Designing a minibinder against a Solanum cystatin

The surface we are covering is the face of a β-sheet, together with a loop at its edge and the nearby N-terminal stretch, where hydrophobic side chains lie among acidic ones. It belongs to a cystatin domain-containing protein from Solanum, and our binder has 93 residues.

The target sequence: MRVLDETPVDPNDPNVVGIAKFAVDERNKQAQTNFELVKVNAGGTEVILDGTVYQLNISVIESQVSTTRLVAILVHPDGSKELMSFE

The starting binder: DRNERLIREAYLKIVALVRLKAGEKRTKTVMGLTVTLDKERLVVLYKGRRFELPVSEASVESFKREFEKFVGDASIEEIKYILAMMHFALRQL

Folding the sequences together gives this model.
């Protein structure tokens, strides 16, 4: 059973798209990949301590191959972001 | 104190997740923090340090005791970050 305390987000919200772009850019830097964000398909948030975790299902392209990925981004109260997972 | 309340709530949530998720051995790494949980114990590895807690002994008090040894003199902000990583990793199992 999925956790029910996750708050859905609008996948077209520019802020959500910006967080997804951060995840792709950060993954590319860390793993020396060349993913491009296509779109956010769905997502939700959860408050953990005083930060907010965005968990987003995104479509990406790398080398003309399209895949979907599940990414998680921690956003701190000061607005800084950290890529927690990219799967 | 707000920080103390947040941290105690995180202890409660983590212990609950440990009890809920204990089963077949599963592992998740978040930001260099690796959580492994099976039926018998929770193991967390981070920056060369090891946290270990038997599932049968999992309580807020036992978690707090072992967690305080694990984090040592870390700042309150580092502690909150470590707890956020542990909580997220456990949810992903």
């Amino acid at each position: 059973m999925r956790v029910l305390d996750e708050t859905p987000v609008d996948p077209n919200d520019p802020n959500v798209v910006g967080i997804a772009k951060f995840a792709v850019d950060e993954r590319n830097k860390q793993a020396q990949t060349n993913f491009e964000l296509v779109k956010v398909n769905a997502g939700g948030t959860e408050v953990i301590l005083d930060g907010t975790v965005y968990q987003l299902n995104i479509s990406v392209i790398e080398s003309q191959v399209s895949t979907t990925r599940l990414v998680a981004i921690l956003v701190h109260p000061d607005g800084s972001k950290e890529l927690m997972s990219f799967e | 104190d707000r920080n103390e309340r947040l941290i105690r709530e995180a202890y409660l949530k983590i212990v609950a997740l440990v009890r809920l998720k204990a089963g077949e051995k599963r592992t998740k790494t978040v930001m260099g923090l690796t959580v492994t949980l099976d039926k018998e114990r929770l193991v967390v590895l981070y920056k060369g340090r090891r946290f270990e807690l038997p599932v049968s002994e999992a309580s807020v008090e036992s978690f707090k005791r072992e967690f305080e040894k694990f984090v040592g003199d870390a700042s309150i902000e580092e502690i909150k970050y470590i707890l956020a990583m542990m909580h997220f990793a456990l949810r992903q199992l």

All structures and binding effects here come from computer models, and none is a laboratory result. We compare each design with the reference, the best binder so far, beginning with the starting one. The residues we change are always the binder's, and their partners are the target's.

Design 1. We begin with L20E in the first helix, where Leu20 has no lasting contact with the target. With this change, the complex is predicted to form more readily. Glu20 finds no steady partner either, so the contacts do not explain the gain. This design becomes the reference.

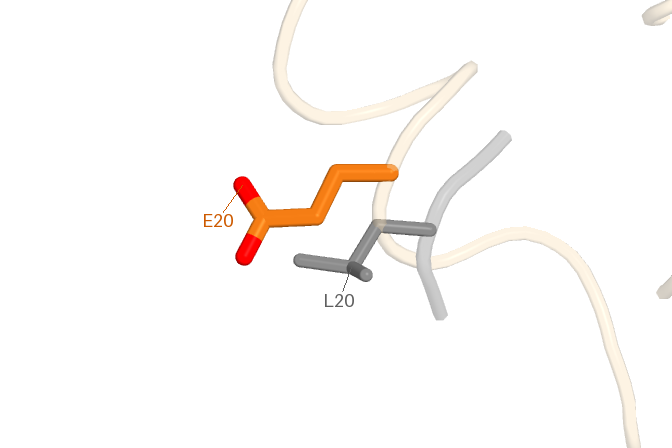
L20E, with no target residue near enough to draw; close-ups show old side chains in gray, new ones in orange and target residues in blue. Each close-up shows one of several predicted models, with close polar atoms joined by dashes; the description keeps to bonds found in a majority of the models.

Design 2. V30I alters the first strand, where Val30 rests against the target's Met84. Predicted binding is essentially unchanged. Ile30 keeps that contact, while the binder's Lys80 now also leans on Asp50. The site seems to accept an extra carbon without rewarding it, so we keep valine.

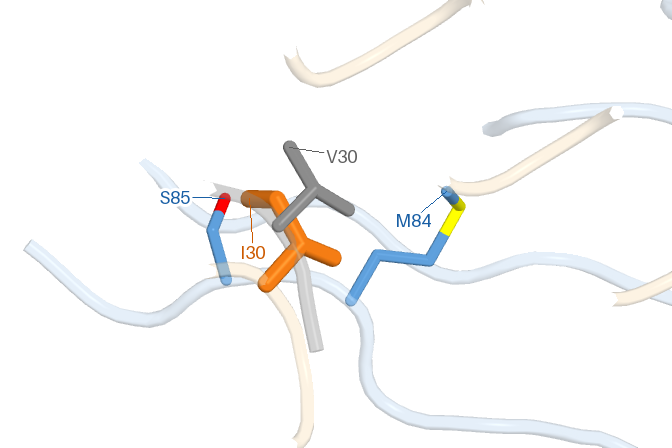
V30I beside the target's Met84 and Ser85.

Design 3. F88N is in the third helix, where Phe88 covers the target's Val53, Ala72 and Met84. In the model, this variant performs far worse than the reference. It has no reliable placement on the target. A small polar amide is probably a poor cover for this hydrophobic patch, and Phe88 stays.

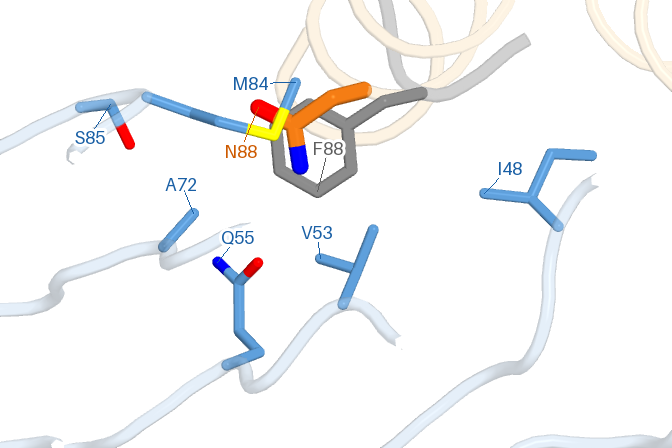
F88N with target residues including Val53, Ala72 and Met84.

Design 4. L6F takes us back to the first helix, where Leu6 lies against Leu49 and Asp50 of the target's loop. Predicted binding deteriorates sharply. The model cannot settle on a bound arrangement. Both side chains are hydrophobic, so the trouble may be fitting a broad, rigid ring against the loop. We keep Leu6.

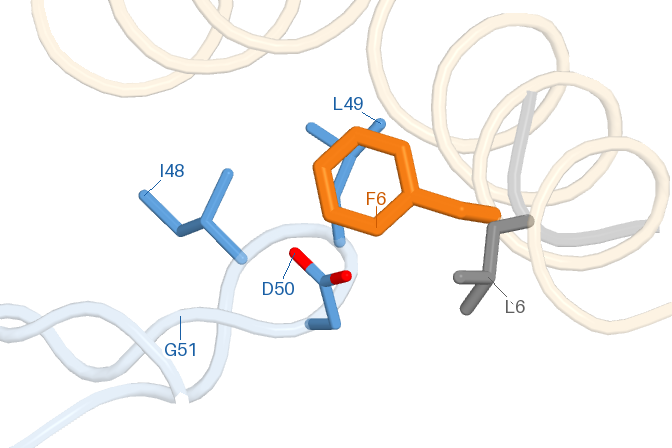
L6F overlaid on the reference pose, near the target's Leu49 and Asp50.

Design 5. A84W, M85N and H87L all fall in the third helix. Ala84 grazes the target's Ile48, Leu49 and Met84; Met85 brushes Met84; and His87 sits against Ile48 and hydrogen-bonds to Glu46. Together they are predicted to leave us a poorer binder. Its position on the target is uncertain. Tryptophan may crowd the loop, and leucine cannot make histidine's hydrogen bond, but we cannot separate the causes. None is kept.

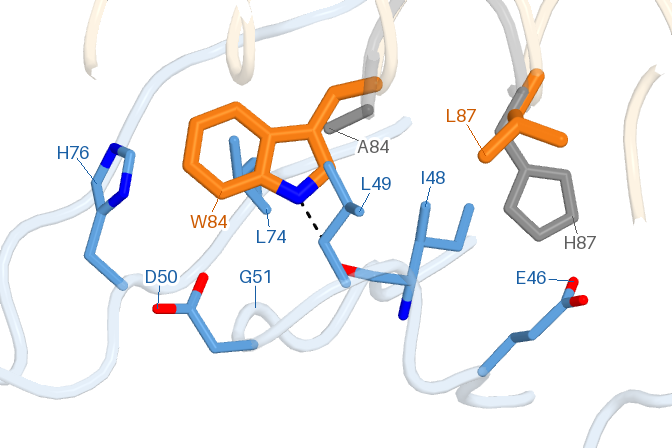
A84W and H87L near the target's Glu46, Ile48, Leu49 and Leu74.

Design 6. Next come R2E, F88M and R91P. Arg2, in the first helix, forms a salt bridge with Asp50. In the third, Phe88 covers its hydrophobic patch and Arg91 pairs with Glu46. The complex is expected to form much less readily. No dependable structure emerges. Reversing a charge near Asp50 and putting proline in a helix are both plausible causes, so methionine cannot be judged alone. The reference stands.

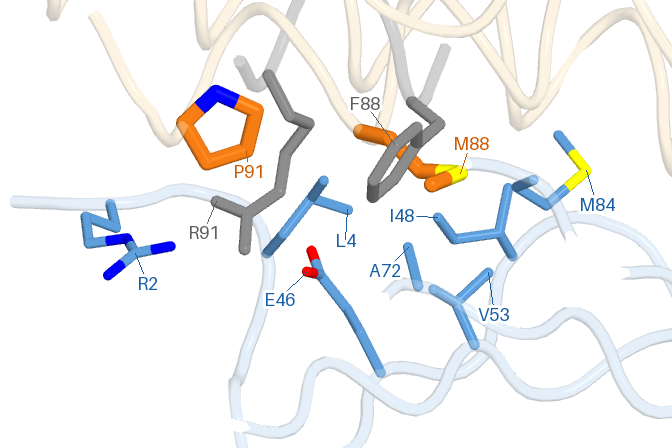
F88M and R91P with the target's Glu46, Val53, Ala72 and Met84.

Design 7. We combine V30R, M31K and L83A. Val30 and the adjoining loop residue Met31 both touch the target's Met84, while Leu83 in the third helix touches Leu49. Predicted binding is severely impaired. The model leaves the docking unresolved. Weakening hydrophobic packing in two regions at once may be too costly, and we discard all three changes.

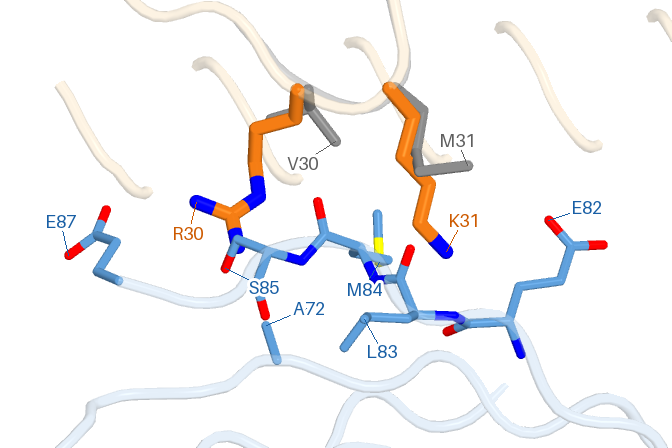
V30R and M31K overlaid on the reference pose, near the target's Glu82, Met84 and Glu87.

Design 8. K80R concerns a third-helix lysine that lies along Leu49 and forms a salt bridge with Asp50. This variant is computed to perform worse than the reference. Arg80 preserves both interactions, but the binder's Ala10 and Leu83 lose hold of Leu49. Perhaps the larger charged tip shifts the loop away from them. Lysine stays.

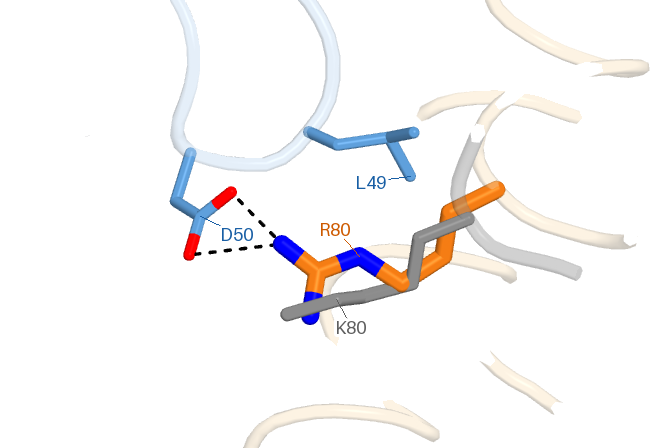
K80R beside the target's Leu49 and Asp50.

Design 9. Now we try I7L, M31R and H87F. Ile7, in the first helix, just reaches Leu49; Met31 rests on Met84; and His87 meets Glu46 and Ile48. According to the model, binding improves.

Leu7 still only skims Leu49. Arg31 keeps the Met84 contact and adds a hydrogen bond to the backbone of the target's Leu83. Phe87 gives up histidine's hydrogen bond and lies against Glu46 and Ile48. In the first helix, Ala10 now reaches Ile48, Leu12 reaches Val3 and Lys13 reaches Leu4, although Arg91 in the third packs less against Glu46. The new bond and broader packing could both help, but no single change can claim the credit. All three enter the reference.

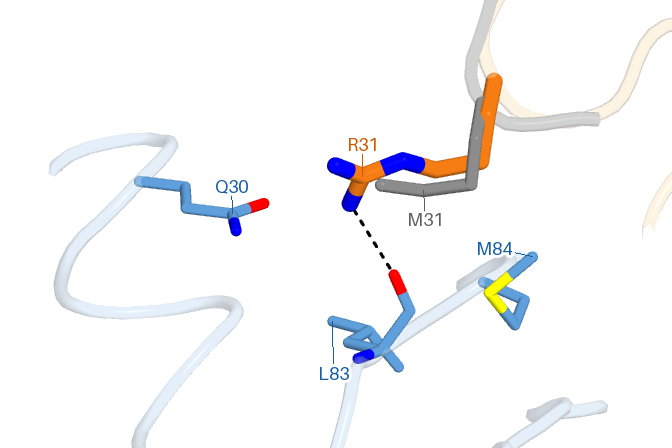
M31R with the target's Gln30, Leu83 and Met84.

Design 10. Y81V replaces a third-helix tyrosine that hydrogen-bonds to Glu82 and touches Met84. It is predicted to leave the binder about as good as the reference. Val81 hardly reaches His76 and Glu82, and the first helix's recent contacts disappear. However, Arg31 gains a salt bridge with Glu82 and Lys80 leans on Asp50, which may compensate. We retain Tyr81.

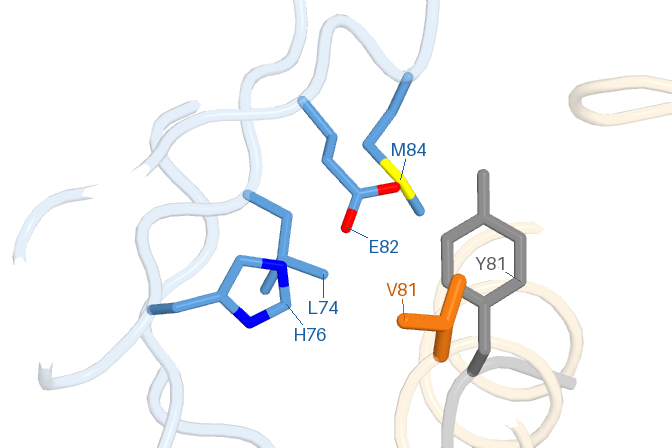
Y81V near the target's Leu74, His76, Glu82 and Met84.

Design 11. L6E, L7V and A16V all lie in the first helix. Leu6 contacts Leu49 and Asp50, Leu7 skims Leu49, and Ala16 nestles against Val3 and Leu4. With these changes, the complex is predicted to form far less readily. We get no trustworthy view of it. Glu6 might repel Asp50, and valine is a weaker helix former than leucine or alanine. Any of them could contribute, and none goes forward.

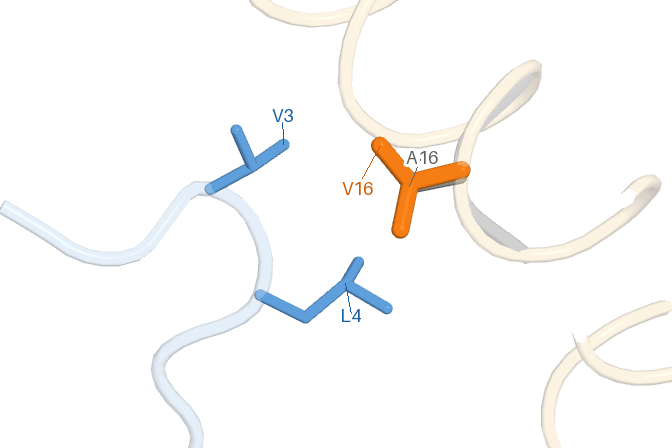
A16V overlaid on the reference pose, beside the target's Val3 and Leu4.

Design 12. L7N changes only the leucine that lightly touches Leu49. In terms of predicted binding, the variant is badly impaired. The model cannot place it with confidence. So faint a contact hardly explains this; a hydrophobic residue here may instead support the binder's own fold. Leu7 remains.

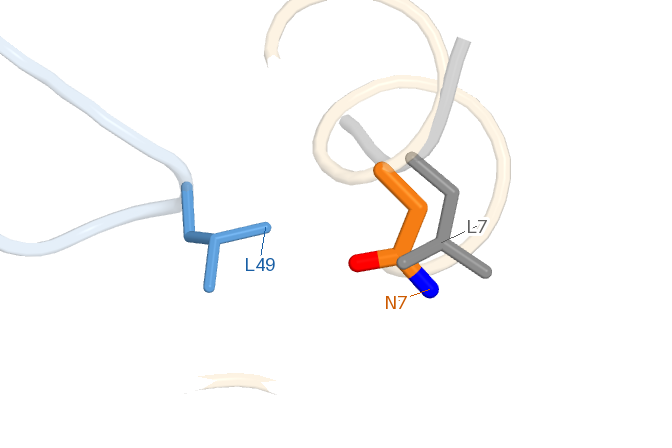
L7N near the target's Leu49.

Design 13. R91Y replaces the third-helix arginine paired with the target's Glu46. The variant performs much worse than the reference in the prediction. No convincing bound structure appears. Tyrosine cannot form a salt bridge, which suggests that positive charge matters at this acidic spot. We keep arginine.

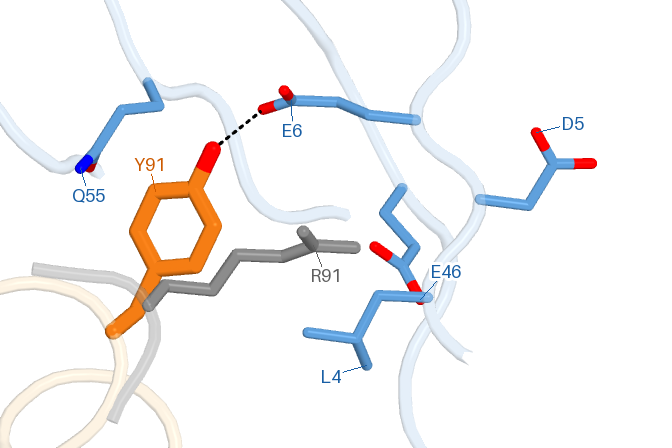
R91Y with the target's Asp5, Glu6, Glu46 and Gln55.

Design 14. We group A16I, R31W and L83M. Ala16 touches Val3 and Leu4, Arg31 engages the target's Leu83 backbone and Met84, and the binder's own Leu83 rests on Leu49. Modelled binding deteriorates greatly. The binder's orientation is left in doubt. Isoleucine may be too large at 16, or tryptophan unable to reproduce arginine's backbone bond, but neither is tested alone. The reference is unchanged.

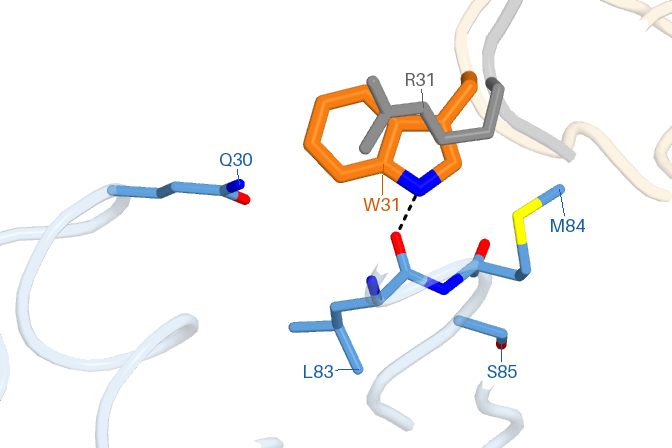
R31W beside the target's Gln30, Leu83, Met84 and Ser85.

Design 15. E20R returns to the first helix, where Glu20 now just brushes Leu4. It is predicted to leave a far poorer binder. There is no dependable pose to inspect, and the old contact explains little. With glutamate ahead of both leucine and arginine, charge may matter, perhaps because the target's Arg2 and amino terminus are nearby. Glu20 stays.

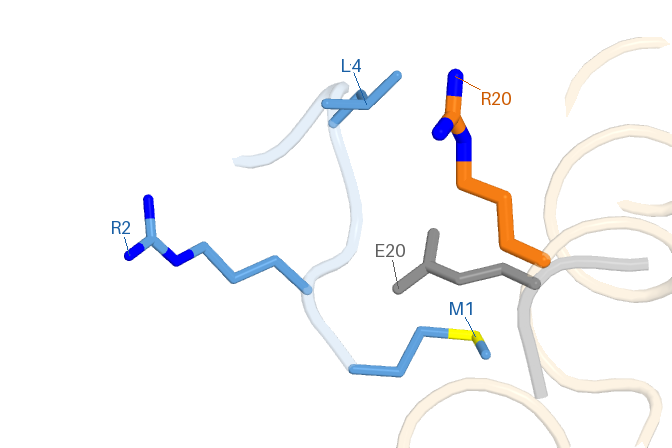
E20R near the target's Met1, Arg2 and Leu4.

Design 16. Here we have A10E, R31H and K80P. Ala10 sits against Ile48 and Leu49, Arg31 holds the target's Leu83 backbone and Met84, and Lys80 meets Leu49 and Asp50. The complex is expected to form much less readily. Its geometry remains unsettled. Possible causes include an acid against hydrophobic residues, a shorter reach at 31, and a proline that removes a salt bridge and strains the helix. We keep none of them.

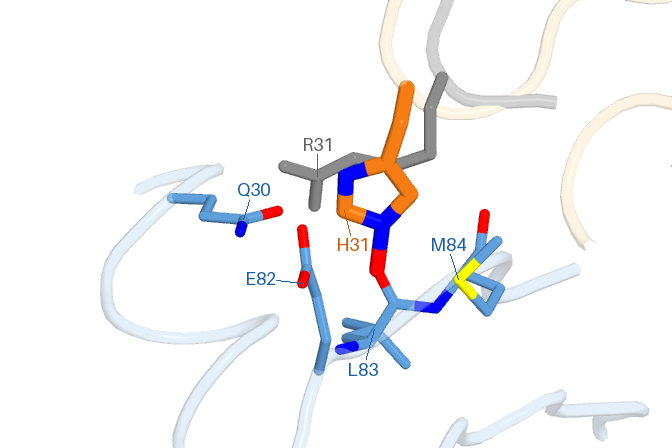
R31H with the target's Gln30, Glu82, Leu83 and Met84.

Design 17. F88I revisits the phenylalanine, which in this reference spreads over Val53, Gln55, Ala72, Leu74 and Met84. Predicted binding is greatly improved. Ile88 touches just Val53 and Met84. Elsewhere in the binder, Lys80 packs closer to Asp50, while Ala10 loses Ile48 and Lys13 loses a salt bridge with Glu46. A shorter contact list does not explain the gain. Possibly a compact side chain seats the helix better while staying hydrophobic, as asparagine does not. This becomes the reference.

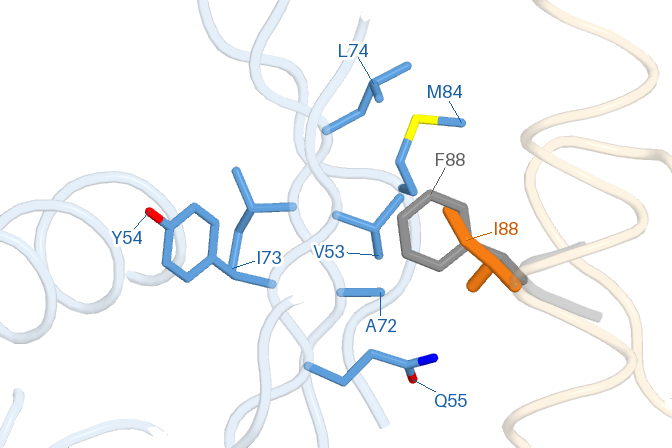
F88I with the target's Val53, Gln55, Ala72, Leu74 and Met84.

Design 18. A84E replaces a third-helix alanine that only grazes Ile48, Leu49 and Leu74. The variant is computed to perform on par with the reference. Glu84 packs against Leu49 and Leu74, but brings its negative charge close to Asp50. The two effects may cancel, and we keep alanine.

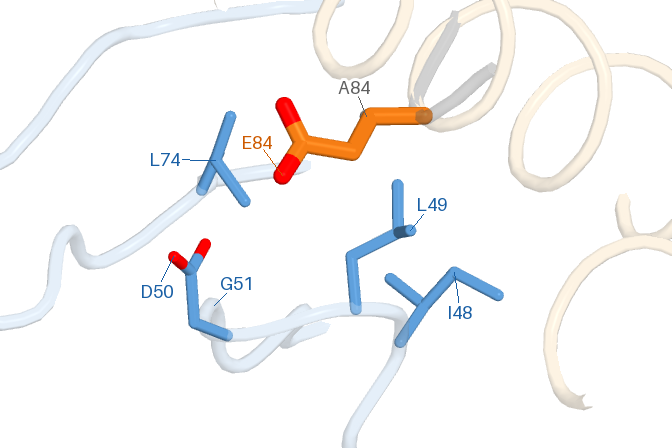
A84E near the target's Ile48, Leu49, Asp50 and Leu74.

The best binder overall is design 17, carrying I7L, L20E, M31R, H87F and F88I. It is predicted to bind far better than the starting design, with a confidently modelled interface.

Its sequence: DRNERLLREAYLKIVALVREKAGEKRTKTVRGLTVTLDKERLVVLYKGRRFELPVSEASVESFKREFEKFVGDASIEEIKYILAMMFIALRQL

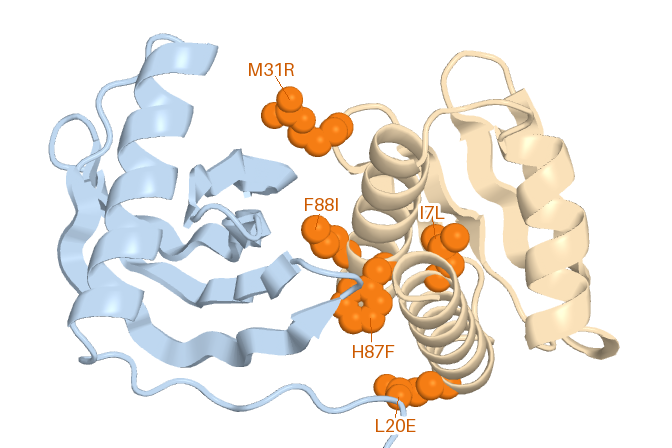
The final complex, with the target in pale blue, the binder in pale orange and side chains that differ from the start as orange spheres.

So what does this target want? On the sheet, the predictions favor a compact hydrophobic residue, Ile88, over the target's Val53 and Met84. They favor a hydrophobic collar around Ile48 and Leu49, supplied by the binder's Leu6, Ala10, Leu83 and Phe87, with small Ala16 beside the target's Leu4. Positive side chains meet the target's acids: Arg2 and Lys80 at Asp50, Arg91 at Glu46, and Lys28 at Glu87. Arg31 adds a backbone hydrogen bond, though it and Phe87 arrive as part of a group. At the margins, the predictions favor a hydrophobic residue at 7 and glutamate at 20, while 30, 81 and 84 allow some latitude.

The changes to avoid, by these predictions, are asparagine at 7 or 88, phenylalanine at 6, arginine at 20 or 80, and tyrosine at 91. Helix prolines, bulkier residues at 16, and acids at 2, 6 or 10 also look unfavorable, although we see them only in combination with other changes.